Substitutions in a minibinder against a hemerythrin domain-containing protein

Target, a hemerythrin domain-containing protein from Pseudomonadota: MTTKQSAGGKDALALLREDHANVKKAFAEFEELGDRAYVGKKRLAEEICKDLELHTRIEEEIFYPAVRRALKDAAPLLDEALVEHGSAKTLIKQIQGMDASAELFDATVKVLSEYIDHHVKEEEQEMFPLVRKTDLDLKVLGEELFARKQKLA

Starting minibinder, 90 residues: DDDDDDDDDDEERRRRRRARRILRKFLQRLLAIFFRAVENSSASEKIAPLLALYKERGDVGDKIDENASDADIDADLERIKRKLDALAAQ

Predicted structure:
């Protein structure tokens, strides 16, 4: 740490896990909203979508390329993750284009939540253990992720 | 059987990985069915069985994480595949 303070020295995996936990909490909060709480539903869904767009972007720009360079055996997992990012982005755009009163709004959010749950489990249970076995400097990578996330926010 | 731990762990790890790959394919099929149902204006009739199948898929994922038997997992995967095939044919 020669030039910059980071998020308390958290490594890249801890930062990504924190984003995962925050979005899971937000999906759970969405399910707690009343059927006709349209303003709250739209606001929370848009917050979820914005957070997911930011999270996927720092993974695509910084995390995935670093893992791909450090661990050639991760290529299939990374390729699958990128496809899943594309599908998630499609669902995000659908939600962003819908009123919260639309017939399929809640269902589309639920489909996104199930897809993100799958994606997060794949990363945390399969990819992250492999990343820990590499010689990547996870604290430096975490600083890069944090800095990029702040710039894009 | 002192060394069965090693062999069982490797073989069980392979089976769990295979099962998770099948669940990933089911998820992609479910998503495709959802997008098609939205496009065809038939989503309200198909959405309840689709969401139930998403839940069944997730439940099998939890069983894999909790080390359920291979026979139970295989039966669940076959049942989900049949329901997916039927839903896709509608």
């Amino acid at each position: 740490m020669t030039t910059k303070q980071s998020a308390g020295g958290k490594d890249a995996l801890a930062l990504l896990r924190e984003d995962h936990a925050n979005v899971k909490k937000a999906f759970a909060e969405f399910e707690e909203l009343g059927d006709r709480a349209y303003v709250g539903k739209k606001r929370l869904a848009e917050e979820i979508c914005k957070d997911l767009e930011l999270h996927t972007r720092i993974e695509e720009e910084i995390f995935y390329p670093a893992v791909r360079r450090a661990l050639k055996d991760a290529a299939p997992l990374l390729d699958e993750a990128l496809v899943e990012h594309g599908s998630a982005k499609t669902l995000i755009k659908q939600i962003q284009g819908m009123d919260a009163s639309a017939e399929l709004f809640d269902a589309t959010v639920k489909v996104l939540s199930e897809y993100i749950d799958h994606h997060v489990k794949e990363e945390e249970q399969e990819m992250f253990p492999l990343v820990r076995k590499t010689d990547l400097d996870l604290k430096v990578l975490g600083e890069e992720l944090f800095a990029r996330k702040q710039k894009l926010a | 059987d002192d060394d069965d731990d090693d062999d069982d762990d490797d073989e069980e790890r392979r089976r769990r990985r295979r099962a998770r790959r099948i669940l990933r394919k089911f998820l992609q099929r479910l998503l495709a069915i959802f997008f098609r149902a939205v496009e065809n204006s038939s989503a309200s009739e198909k959405i309840a069985p689709l969401l139930a199948l998403y839940k069944e898929r997730g439940d099998v994922g939890d069983k894999i994480d909790e080390n359920a038997s291979d026979a139970d997992i295989d039966a669940d995967l076959e049942r989900i595949k049949r329901k997916l095939d039927a839903l896709a044919a509608q």

The site is a mostly helical face of the target. It combines nonpolar and aromatic residues, including Leu91, Val111 and Tyr115, with charged ones, including Glu80, Lys110, Lys121 and Glu122. The binder meets it with two helices. All structures and outcomes here are computed, with no laboratory measurement. Each mutant is built on the current lead, initially the starting design, and compared with it.

The predicted affinity of the L51A mutant comes out far behind the current lead. Leu51, on the binder's second helix, rests against target Ala107 and Lys110, whereas the mutant cannot be placed reliably on the target. Alanine is probably too short to fill this space.

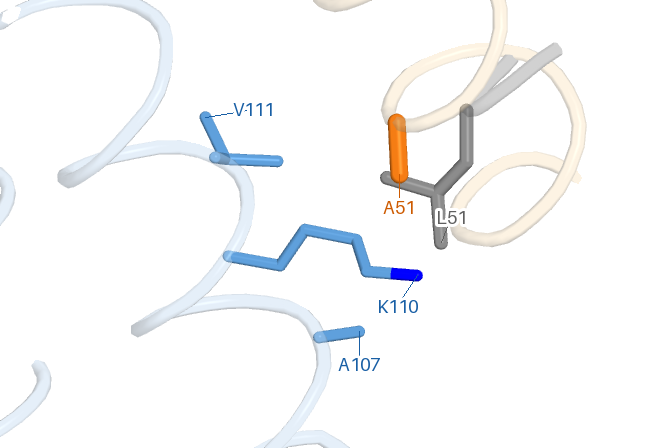
L51A beside target Ala107, Lys110 and Val111, with the old side chain gray, the new one orange and target residues blue. Here and below, any dashes link polar atoms that lie close in one sampled model; the description keeps to bonds found in a majority of the models.

With R24L, F34W and S44K in place, the binder is expected to bind far worse. In the lead, first-helix Arg24 forms salt bridges with target Glu80 and Glu122, Phe34 nestles against target Leu91, Thr108 and Val111, and Ser44 grazes target Glu103. The mutant has no dependable bound model. Lost charge pairing or crowding by tryptophan could each be responsible.

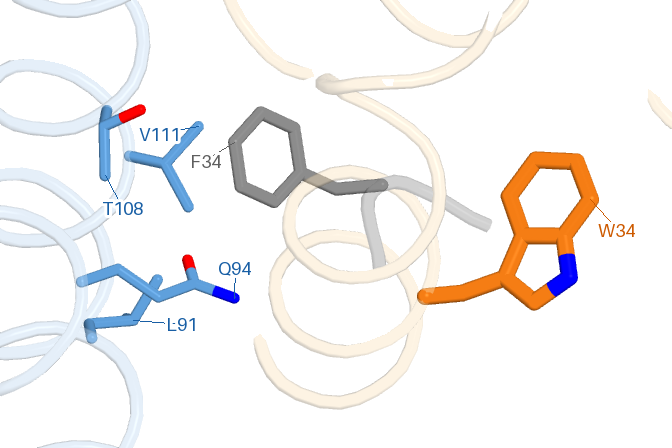
F34W laid onto the lead's pose, with target Leu91, Gln94, Thr108 and Val111.

Next to the current lead, the R24H, L31R, F35L mutant is predicted to bind far worse. His24 trades arginine's salt bridges for hydrogen bonds to target Glu84 and His118. Leu31 lay against target Leu91 and Tyr115, while Arg31 leaves Leu91 and hydrogen-bonds to target Thr90. Leu35 only brushes target Thr90, Leu91 and Gln94, which Phe35 covered. The new hydrogen bonds apparently cannot replace the lost packing and charge pairs.

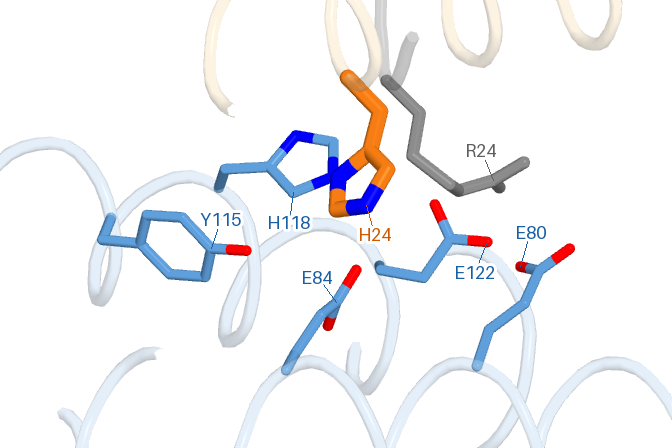
R24H with target Glu80, Glu84, Tyr115, His118 and Glu122.

Incorporating Y54R sharply reduces predicted affinity. Tyr54 lays its ring against target Val111 and Glu114, and with arginine no convincing complex emerges. Although arginine could in principle pair with the glutamate, ring packing seems to matter more here.

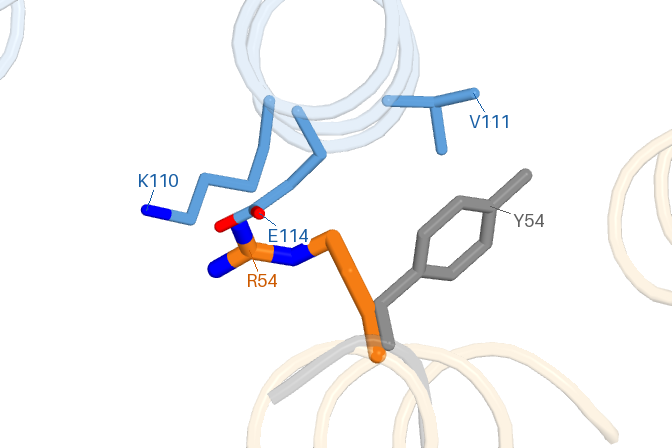
Y54R laid onto the lead's pose, with target Lys110, Val111 and Glu114.

The combination R20V, F34L and F35L greatly impairs modelled binding. Valine cannot make the salt bridge from Arg20 to target Glu126, and the leucines shrink both binder side chains that meet around target Leu91. The binding geometry becomes uncertain, and the three effects cannot be separated.

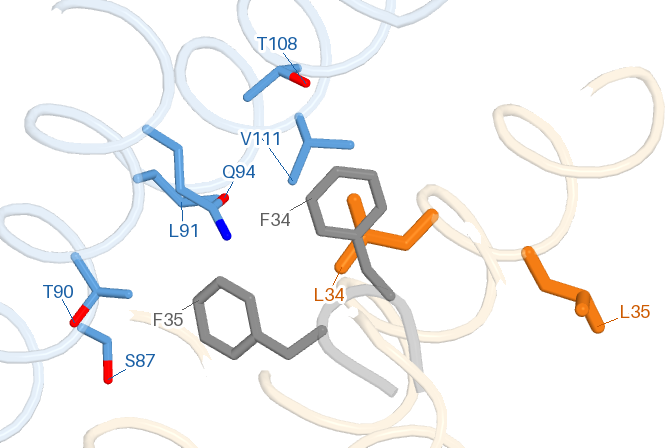
F34L and F35L with target Ser87, Thr90, Leu91, Gln94, Thr108 and Val111.

The computed affinity of the F34I mutant falls far behind the current lead, and no reliable complex is found. Isoleucine is hydrophobic too, so the result suggests that target Leu91, Thr108 and Val111 require the reach and flat shape of the phenyl ring.

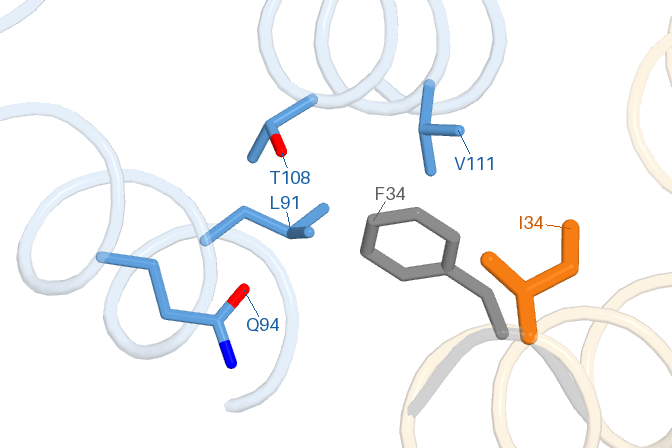
F34I laid onto the lead's pose, with target Leu91, Gln94, Thr108 and Val111.

With R20Y, F34Y and D62F in place, the binder is expected to bind far worse. The substitutions remove the charges that pair with target Glu126 and Lys121, from binder Arg20 and Asp62 respectively. They also add a hydroxyl to a ring in largely nonpolar surroundings. The mutant's placement is too uncertain to show which change matters.

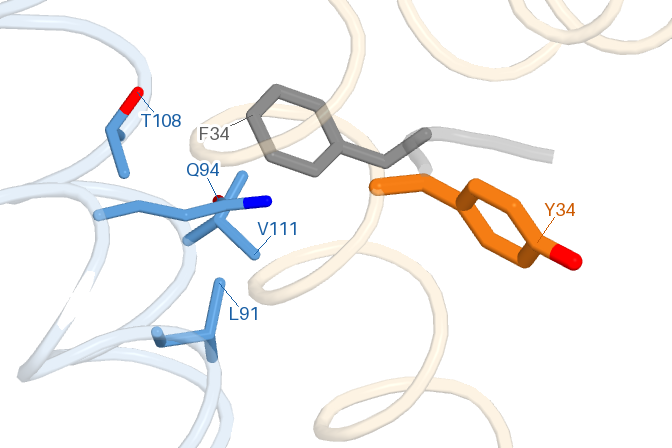
F34Y laid onto the lead's pose, with target Leu91, Gln94, Thr108 and Val111.

Relative to the current lead, the F34L, F35Y, R57A mutant is predicted to bind far worse, again without a trustworthy complex. Binder Arg57 only skims target His118, so altering the two closely packed phenylalanines is the likelier cause, though this is not isolated.

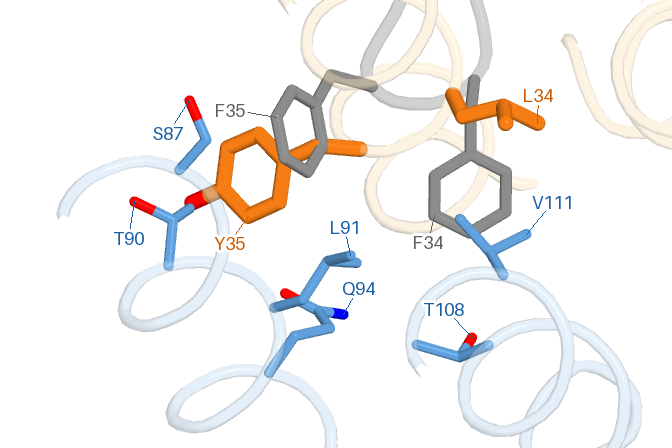
F35Y and F34L with target Ser87, Thr90, Leu91, Gln94, Thr108 and Val111.

Incorporating R20Y, L27R and D65W reduces predicted affinity. Tyr20 lies against target Glu122, and binder Arg17 takes over the salt bridge to target Glu126. Leu27 contacted target Tyr115 and His118, while Arg27 keeps Tyr115 and pairs with target Glu84 and Glu122. Trp65 settles on target Gln125, which Asp65 scarcely reached. Binder Arg24 also stops packing against target His118, so reduced cover of that ring may outweigh the new contacts.

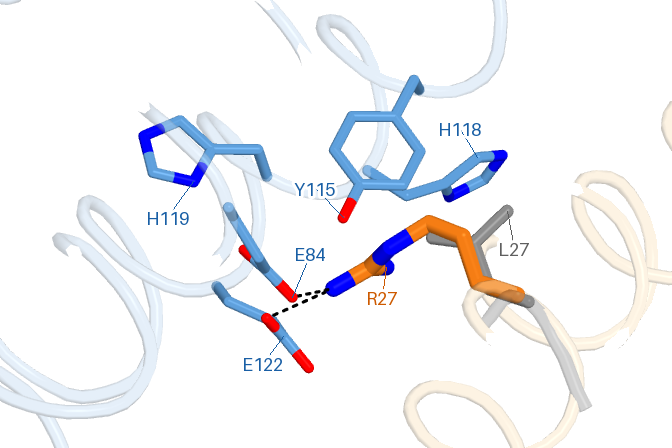
L27R with target Glu84, Tyr115, His118, His119 and Glu122.

The combination Q28N, L51V and Y54F greatly improves modelled binding, and this mutant becomes the current lead. Binder position 28 has no lasting target contact before or after. Val51 retains target Ala107 and Lys110, and Phe54 retains target Val111 and Glu114. The unchanged partners do not explain the gain. Valine may fit more neatly while keeping bulk that alanine lacks, and phenylalanine may avoid burying a hydroxyl, but no substitution can be credited alone.

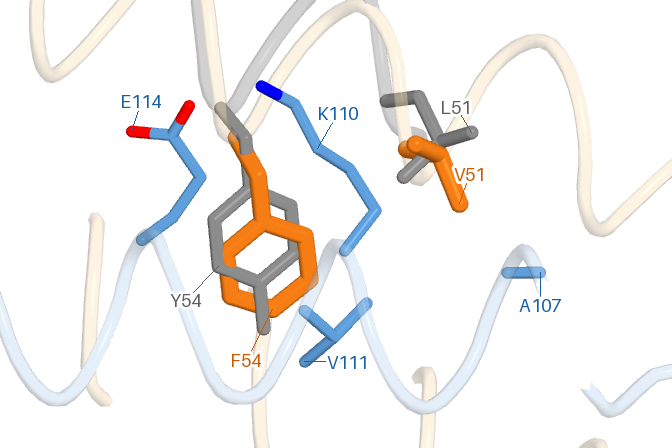
L51V and Y54F with target Ala107, Lys110, Val111 and Glu114.

The predicted affinity of the D1N, L27K, A43P mutant comes out far behind the new lead, and no dependable complex forms. Binder Asp1, in a loop, and Ala43 have no persistent target contacts. Lysine puts a charge where Leu27 meets target Tyr115 and His118, and proline may disturb the second helix, so either could contribute.

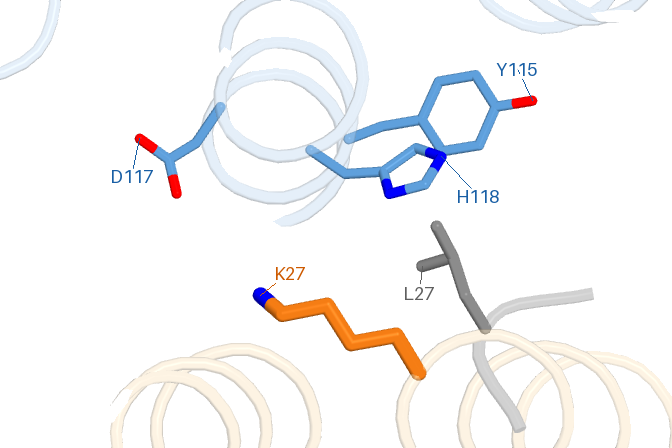
L27K laid onto the lead's pose, with target Tyr115, Asp117 and His118.

With F34M, K55L and R57W in place, the binder is expected to bind far worse, and its position on the target is unresolved. Lys55 and Arg57 only graze target Glu114 and His118, respectively. Flexible methionine may be a poor replacement for the Phe34 ring, although the other substitutions could also interfere.

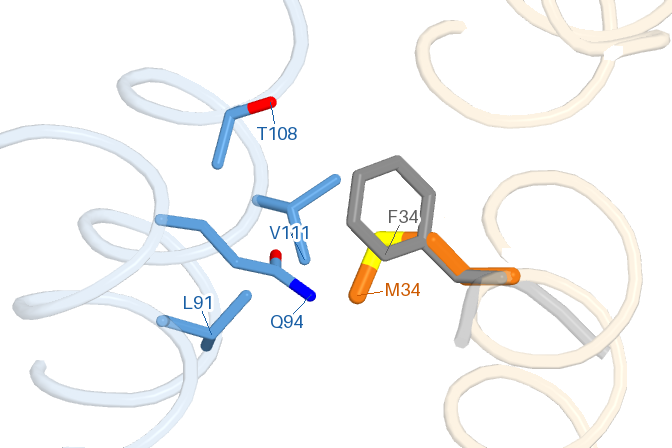
F34M laid onto the lead's pose, with target Leu91, Gln94, Thr108 and Val111.

Next to the current lead, the L27F, F35Q, D62E mutant is predicted to bind far worse. Phe27 keeps target Tyr115 but exchanges His118 for Glu114. Gln35 hardly reaches target Thr90, Leu91 and Gln94, much like Leu35 earlier. Glu62 preserves the salt bridge to target Lys121 while lying near like-charged Asp117. Binder Leu31 and Arg57 gain contacts with target Ser87 and His118, respectively, but these seem insufficient to offset the lost packing.

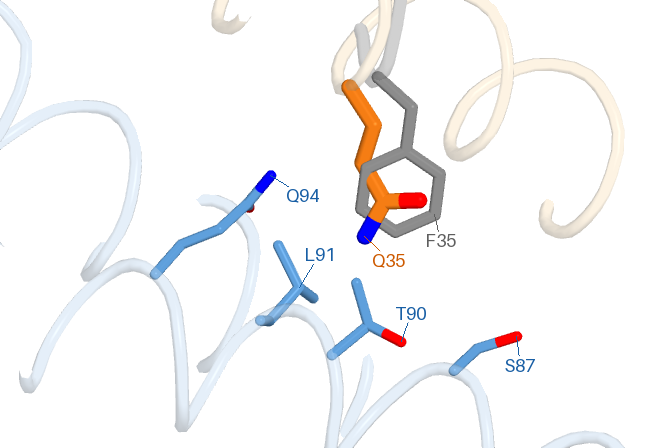
F35Q with target Ser87, Thr90, Leu91 and Gln94.

Incorporating K55E boosts predicted affinity, and the substitution joins the current lead. Binder Lys55 had only marginal contact with target Glu114, whereas Glu55 lies against target Lys110 and forms a salt bridge with it. This new charge pair, beside the packing of binder Val51 and Phe54, likely accounts for the gain.

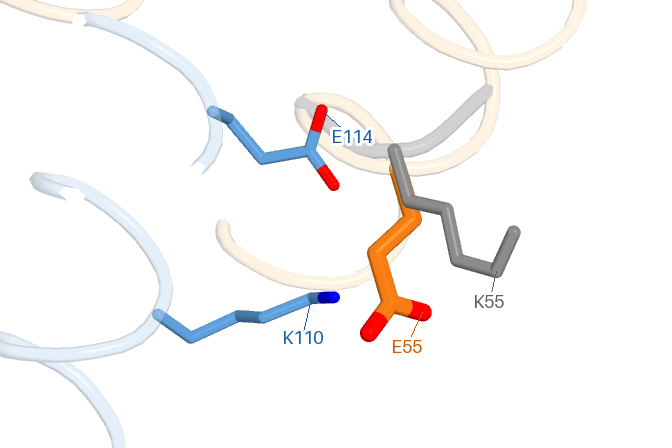
K55E with target Lys110 and Glu114.

The combination R13F, L23A and E39A impairs modelled binding. None of these first-helix positions holds a target contact before or after, so the contacts offer no explanation. An effect on the binder's own fold is possible.

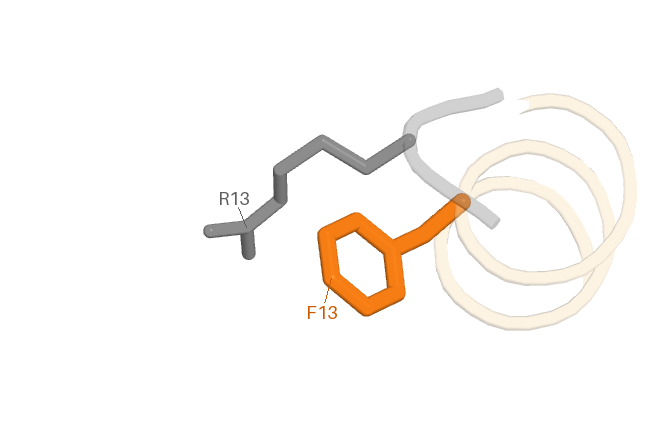
R13F, with no target residue close enough to be drawn.

The computed affinity of the G61E mutant comes out about even with the current lead, and the substitution is not retained. Gly61 scarcely meets target Lys121, while Glu61 contacts both Lys121 and His118 and hydrogen-bonds to the histidine. Binder Arg20 also regains its salt bridge to target Glu126. Repulsion from nearby target Glu122 may cancel these additions.

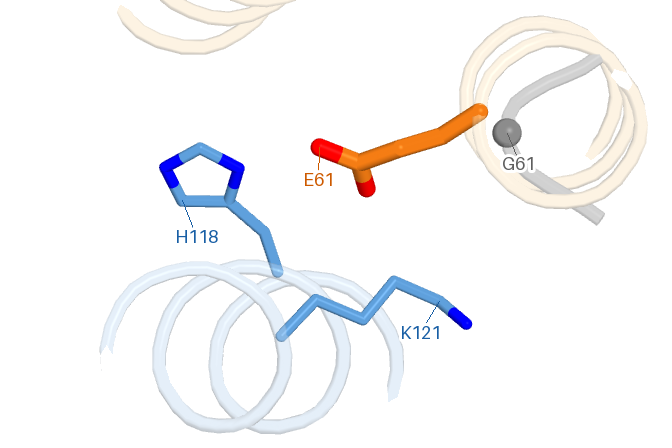
G61E with target His118 and Lys121.

The best design carries Q28N, L51V, Y54F and K55E. It is predicted to bind far better than the starting design, with a confidently modelled interface.

Final minibinder: DDDDDDDDDDEERRRRRRARRILRKFLNRLLAIFFRAVENSSASEKIAPLVALFEERGDVGDKIDENASDADIDADLERIKRKLDALAAQ

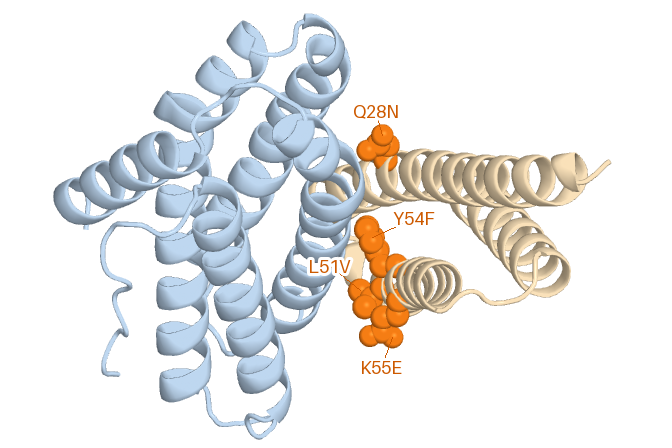
The final complex, with the target pale blue, the binder pale orange and side chains that differ from the start as orange spheres.

For this target, the predictions favor a hydrophobic center with matched charges around it. On the binder's first helix, Phe34 covers target Leu91, Thr108 and Val111, and Phe35 covers target Thr90, Leu91 and Gln94. Leu27 and Leu31 flank target Tyr115. The evidence is firmest at position 34, where isoleucine alone causes a large predicted loss, while the other three are altered only in combinations. On the second helix, the models favor a medium-sized nonpolar residue at 51 and an aromatic ring at 54, valine and phenylalanine in the best design, with Ile47 against target Leu104.

At the rim, the favored design pairs binder Glu55 with target Lys110, Arg24 with target Glu80, and Asp62 and Asp65 with target Lys121, while binder Arg20 hydrogen-bonds to target Gln125. The predictions argue against alanine at 51, arginine at 54 and replacement of Phe34, and more tentatively against charges at 27 or 31 and replacement of Phe35. Extra polar contacts appear to offer little when they cost central packing or bring like charges together.